# Substitutions in a minibinder against GL11981

The target was GL11981 from the obscura group.

Target sequence: MERKPFLFKQYELGMETLFTFEDERMDKKSHPINGEAAYRDAAGNTHPVIRQFILRGGIVNYLGKVLLQRWTDWHNQTMQEDAVNLGEEEEYQKNRTAAKENLHKVVLELHTKLAEAHRHLKREMNDLFTYVMDKHELWNCKEYFKVKTVLELANKNLIKFAPPKLGD

Starting binder sequence: MEKTLKDLSPEEKAKFLKKNKKLIKKVAGEENADVVIDLLGGPFNNVPGKIKPPSSKELKKLLKLAEKVWDALEKKLKKEQKK

Predicted structure:
Amino acid sequence: MERKPFLFKQYELGMETLFTFEDERMDKKSHPINGEAAYRDAAGNTHPVIRQFILRGGIVNYLGKVLLQRWTDWHNQTMQEDAVNLGEEEEYQKNRTAAKENLHKVVLELHTKLAEAHRHLKREMNDLFTYVMDKHELWNCKEYFKVKTVLELANKNLIKFAPPKLGD
Amino acid sequence: MEKTLKDLSPEEKAKFLKKNKKLIKKVAGEENADVVIDLLGGPFNNVPGKIKPPSSKELKKLLKLAEKVWDALEKKLKKEQKK
Repeated sequence: MERKPFLFKQYELGMETLFTFEDERMDKKSHPINGEAAYRDAAGNTHPVIRQFILRGGIVNYLGKVLLQRWTDWHNQTMQEDAVNLGEEEEYQKNRTAAKENLHKVVLELHTKLAEAHRHLKREMNDLFTYVMDKHELWNCKEYFKVKTVLELANKNLIKFAPPKLGD
Repeated sequence: MEKTLKDLSPEEKAKFLKKNKKLIKKVAGEENADVVIDLLGGPFNNVPGKIKPPSSKELKKLLKLAEKVWDALEKKLKKEQKK
């Protein structure tokens, strides 16, 4: 049985609370929005925290695309290995054994790359979530809403493209 | 009143990044320019040339370079909006 890190459990709980709580605040007129001035630094530049939302949101999206690619590569190679194992023919048994060993080594290598991509996305998603939760004064800006969507997608990708445990 | 980099429309931003590609290369280095342009343009667009996944150390360096490029580009944008 695998154990999830404590931060991951709190992130999942905080993510659900964030969606519910933020949606209610966006529907209710109890939170006045002081426009674009609140989203700039003293020199009139983009607020540094909003810049972080944009840049780190982009990185989380990119890592999600990497995860998808690693999962696709692993999945396709695993399907090829399954087809070879199911379609064994006696007249190719000697060559097929060496090919099966090489094919399995590739599947294991792709599984390792998948697991690394999964861990990397999870770490960056959790770090960005923690950062966003500390910046409640920006929860009504457009960039916060985009980051919320990015984090939701990343969490769904982590669940959908999780590396299966080796050794059945 | 005055637009920041984040206030540009997607089309305006794409033109501005293309126009200032030499500045981006100078600040971020040639090898990082494409990745930084992708980060500045928002969630990854379909830019030619595959991007290798960064390690955690490379990610921190990329974020710092992107911040430096952001600052340089916002200065340039402010100058262009003033006569």

All structures and outcomes were predicted by computation, and none was tested experimentally.

## 1. Positions 53 and 66

Changing P to D at position 53 and A to F at position 66 likely gave a poorer binder than the start. In a binder loop, D53 retained contact with target V66 but lay near the like-charged E116. In helix 3, F66 reached beyond target L55 to I59, while binder L63 lost target L55 and R56. Repulsion or crowding could have been responsible.

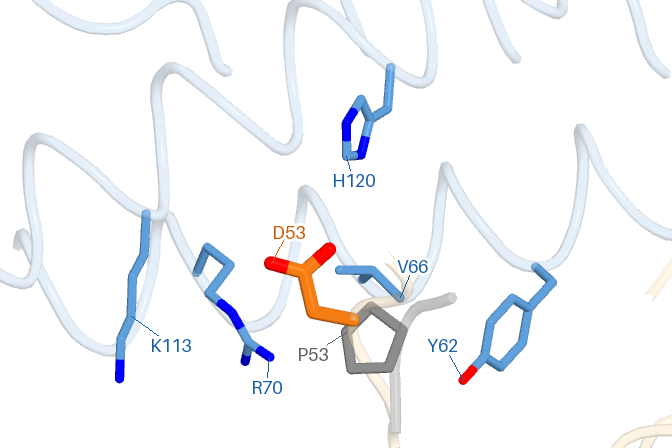
P to D at position 53 near target V66 and H120, with the old side chain gray, the new one orange and target residues blue. Each close-up shows one of several predicted models, with close polar atoms joined by dashes; the discussion ignores those that don't recur across predictions.

## 2. Position 39

With L to Q at position 39, the predicted interaction was greatly weakened. In helix 2, L39 had rested against target I59. Q39 kept that contact and hydrogen-bonded to the target L55 backbone, but binder L59 lost target I59. A polar amide probably suited this hydrophobic patch poorly.

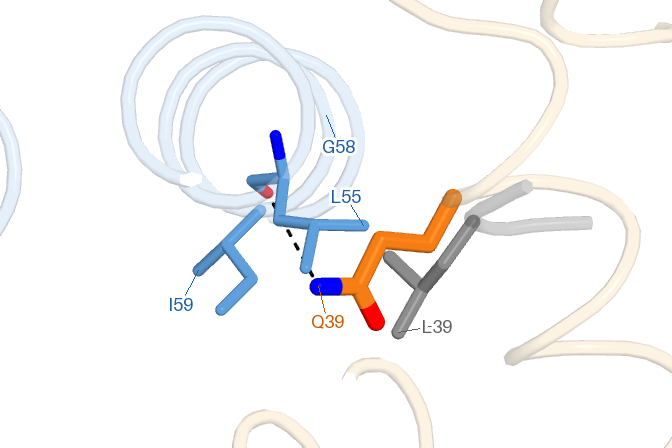
L to Q at position 39, with target L55, G58 and I59.

## 3. Position 7

Predicted affinity after D to E at position 7 did not depart from that of the starting design. Both acids formed a salt bridge from this loop to target R40, so the extra length apparently mattered little. The substitution was not kept.

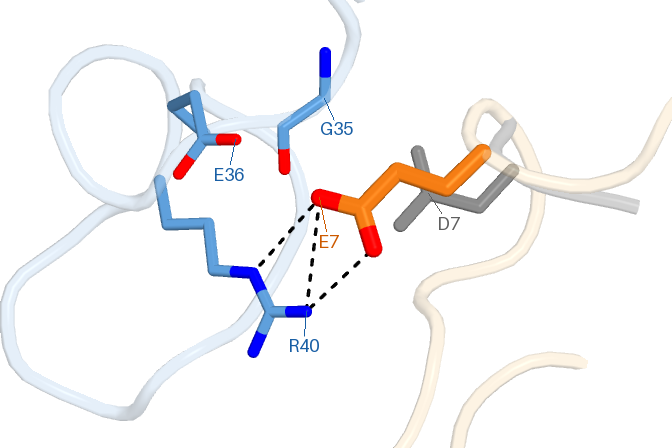
D to E at position 7, with target E36 and R40.

## 4. Position 53

When P to D at position 53 was made alone, binding was predicted to be far better, and this became the best design so far. Proline had touched only target V66. Aspartate added hydrogen bonds to target H120 and the A117 backbone, which probably outweighed repulsion from E116. Binder D38 also gained a salt bridge to target K65. The contrast with design 1 implicated F66 in that earlier decline.

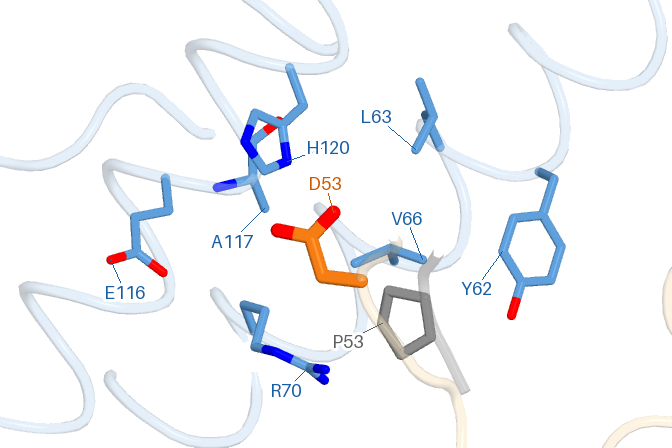
P to D at position 53, with target V66, E116, A117 and H120.

## 5. Position 7

D to E at position 7, now alongside D53, was predicted to worsen binding. The salt bridge to target R40 persisted, but the longer acid pressed against target E36, already close by in this background. Binder D38 also lost its bridge to target K65. These changes may explain why a previously neutral substitution became costly.

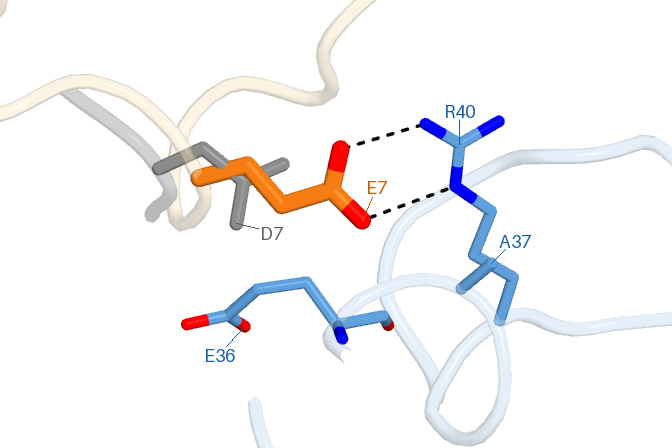
D to E at position 7, with target E36, A37 and R40.

## 6. Positions 59 and 66

L to I at position 59 with A to T at position 66 was likely on par with the best design so far. Both helix 3 positions kept their partners: target I59 and E124 for the first, and target L55 for the second. The binder shifted, however, exchanging contacts elsewhere. Neither substitution was retained.

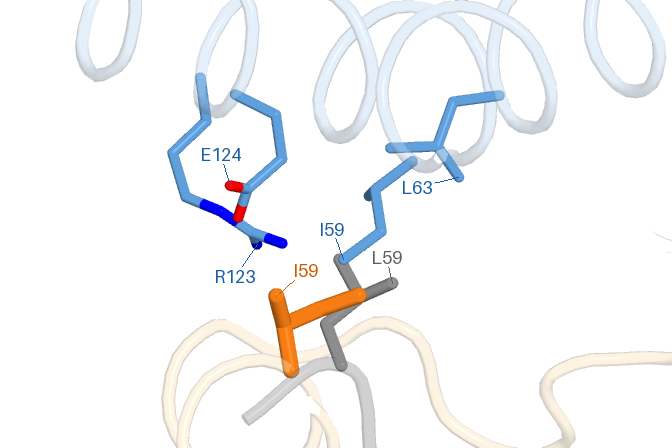
L to I at position 59, with target I59, L63 and E124.

## 7. Positions 3 and 74

With K to W at position 3 and E to Q at position 74, the predicted interaction was much weaker. No reliable binding arrangement emerged, so the new contacts were unknown. Binder K3, in a loop, had only grazed target R40, whereas E74 in helix 3 had hydrogen-bonded to the side chain and backbone of target T46. Either added bulk or lost charge could have mattered.

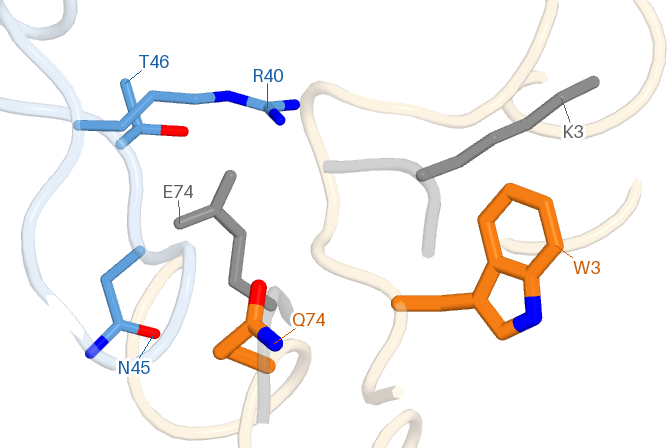
K to W at position 3 and E to Q at position 74, with target R40, N45 and T46.

## 8. Positions 4 and 51

Predicted affinity improved with T to L at position 4 and I to P at position 51, making this the best design so far. Binder L4 traded a hydrogen bond to target T46 for packing across R40, N45 and T46. Binder P51 kept its contacts with target Y62, V66 and the backbone-mediated bond to R70, and added Q69. Neighboring binder K50 gained a salt bridge to target D73. Broader packing in both loops may have helped, but the contributions were not separated.

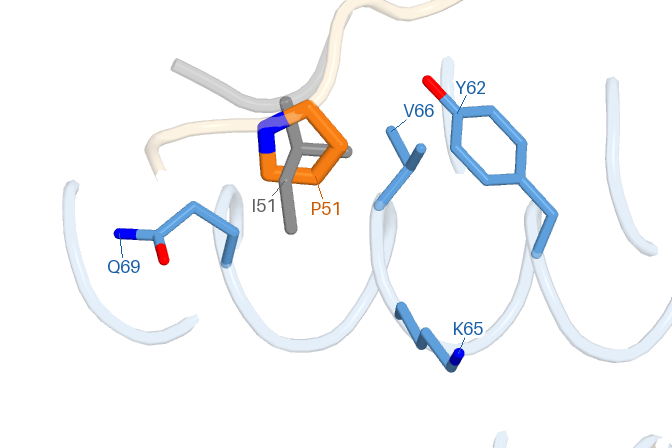
I to P at position 51, with target Y62, V66 and Q69.

## 9. Positions 4 and 51

When L to W at position 4 and P to S at position 51 were made, expected binding was far poorer. Binder W4 touched target G44 instead of T46, and hydrogen bonds from binder E2 to target R40 and binder E74 to target T46 disappeared. Binder S51 lost its packing, keeping only the backbone bond to target R70. The large indole may have disturbed its surroundings, although neither substitution was isolated.

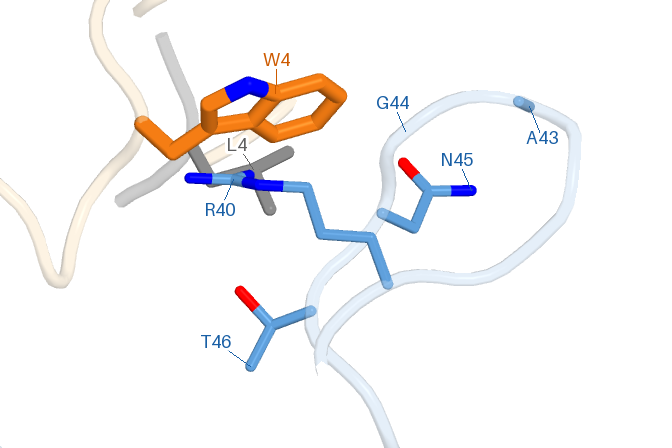
L to W at position 4, with target R40, G44, N45 and T46.

## 10. Positions 53 and 71

D to R at position 53 with D to E at position 71 was predicted to be far worse. Binder R53 formed a salt bridge with target E116 and still bonded to H120, but lost the A117 backbone bond. Binder P51 also lost its bond to target R70. In helix 3, E71 preserved the bridge to target R51, suggesting, without proving, that the long arginine was the disruptive change.

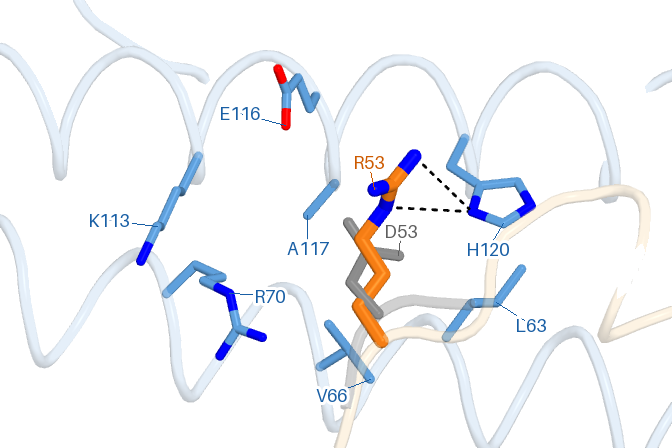
D to R at position 53, with target R70, E116, A117 and H120.

## 11. Positions 45 and 74

N to D at position 45 with E to P at position 74 likely gave a much poorer binder. Neither new residue held a stable contact, removing the loop's backbone bond to target K65 and the helix's bonds to target T46. Proline may also have distorted helix 3, but the cost could not be assigned to one position.

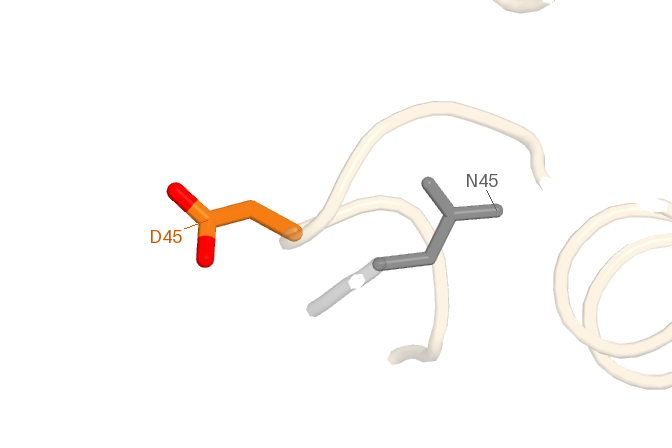
N to D at position 45, with the old binder overlaid on the new pose and no target residue near enough to draw.

## 12. Position 56

With S to R at position 56, the predicted interaction was preserved. Serine in helix 3 had scarcely reached target R123. Arginine formed a salt bridge with target D127 but lay against the positive R123, so attraction and repulsion may have canceled. It was not carried forward.

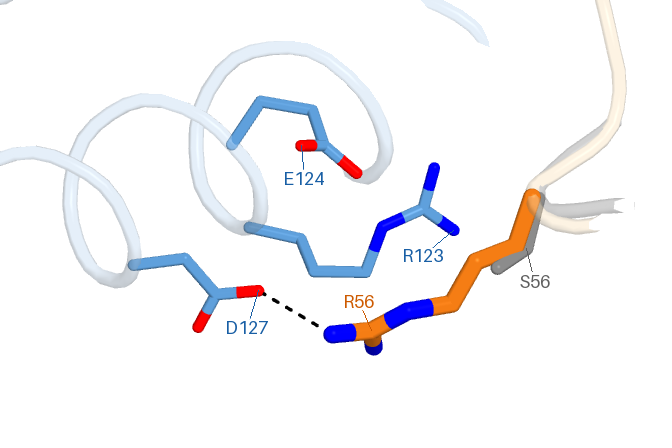
S to R at position 56, with target R123 and D127.

## 13. Position 71

Predicted affinity after D to Y at position 71 matched the best design so far. Tyrosine gave up the salt bridge to target R51 and only brushed target N45. The bridge thus appeared dispensable, which further implicated R53 in design 10. D71 was retained.

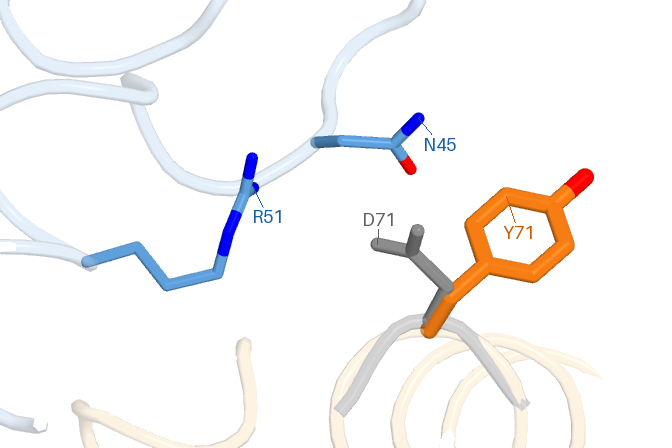
D to Y at position 71, with target N45 and R51.

## 14. Position 51

When P to G at position 51 was made, expected binding was comparable. Glycine kept the backbone bond to target R70 but lost packing against Y62, V66 and Q69, while binder D38 and P43 gained contacts. This tolerance suggested that lost packing here did not alone explain design 9. P51 was retained.

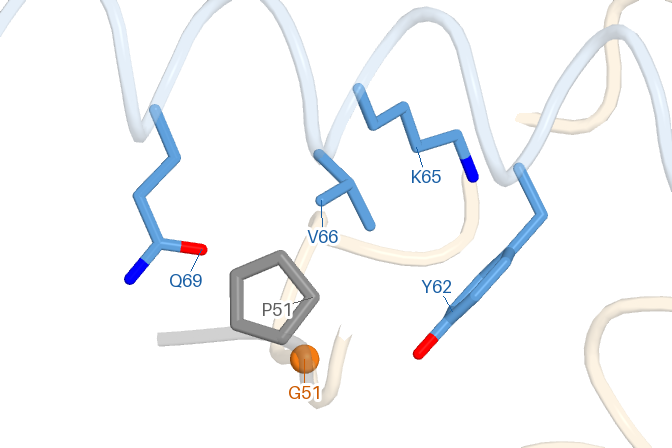
P to G at position 51, with target Y62, V66 and Q69.

## 15. Position 4

L to R at position 4 was predicted to make no difference. Arginine maintained leucine's packing on target R40, N45 and T46, and its new salt bridge to target E36 may have been offset by repulsion from R40. L4 was retained.

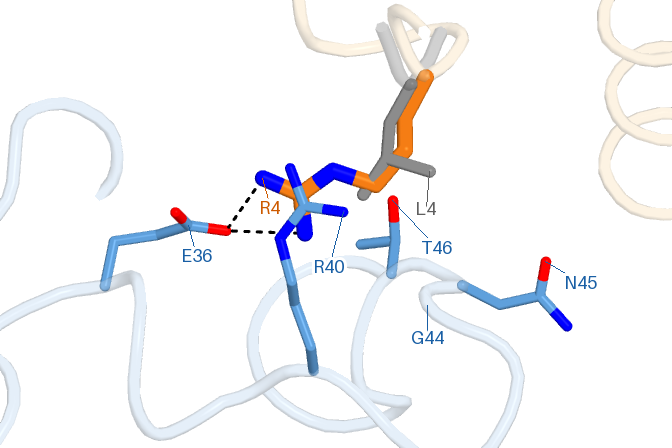
L to R at position 4, with target E36, R40, N45 and T46.

## Final design and target preferences

The best design overall was design 8, carrying T to L at position 4, I to P at position 51 and P to D at position 53. It was predicted to bind far better than the start, with a confidently modelled interface.

Final binder sequence: MEKLLKDLSPEEKAKFLKKNKKLIKKVAGEENADVVIDLLGGPFNNVPGKPKDPSSKELKKLLKLAEKVWDALEKKLKKEQKK

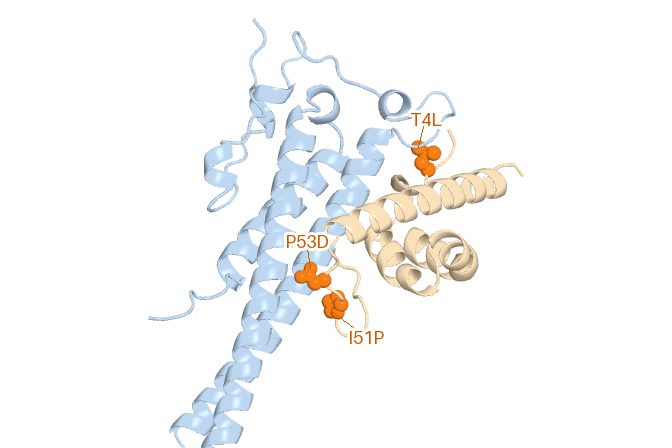
The final complex, with the target pale blue, the binder pale orange and the substituted side chains as orange spheres.

The predictions favored hydrophobic coverage of target L55 and I59, supplied by binder L39, L59, L63, A66 and W70, with W70 and L63 never varied. They most clearly favored aspartate at binder position 53, a short acceptor for target H120 and the A117 backbone. Binder position 4 accommodated leucine or arginine across target R40, N45 and T46, while position 51 accepted proline or glycine with its backbone bonded to target R70. Binder E74 appeared worth keeping for its bonds to target T46, although it was never changed alone.

The predictions disfavored glutamine at binder position 39 and, alongside D53, a longer acid at position 7. Evidence from paired substitutions also argued against bulky residues at binder positions 4 (W), 53 (R) and 66 (F). Added salt bridges beside like charges brought no predicted gain.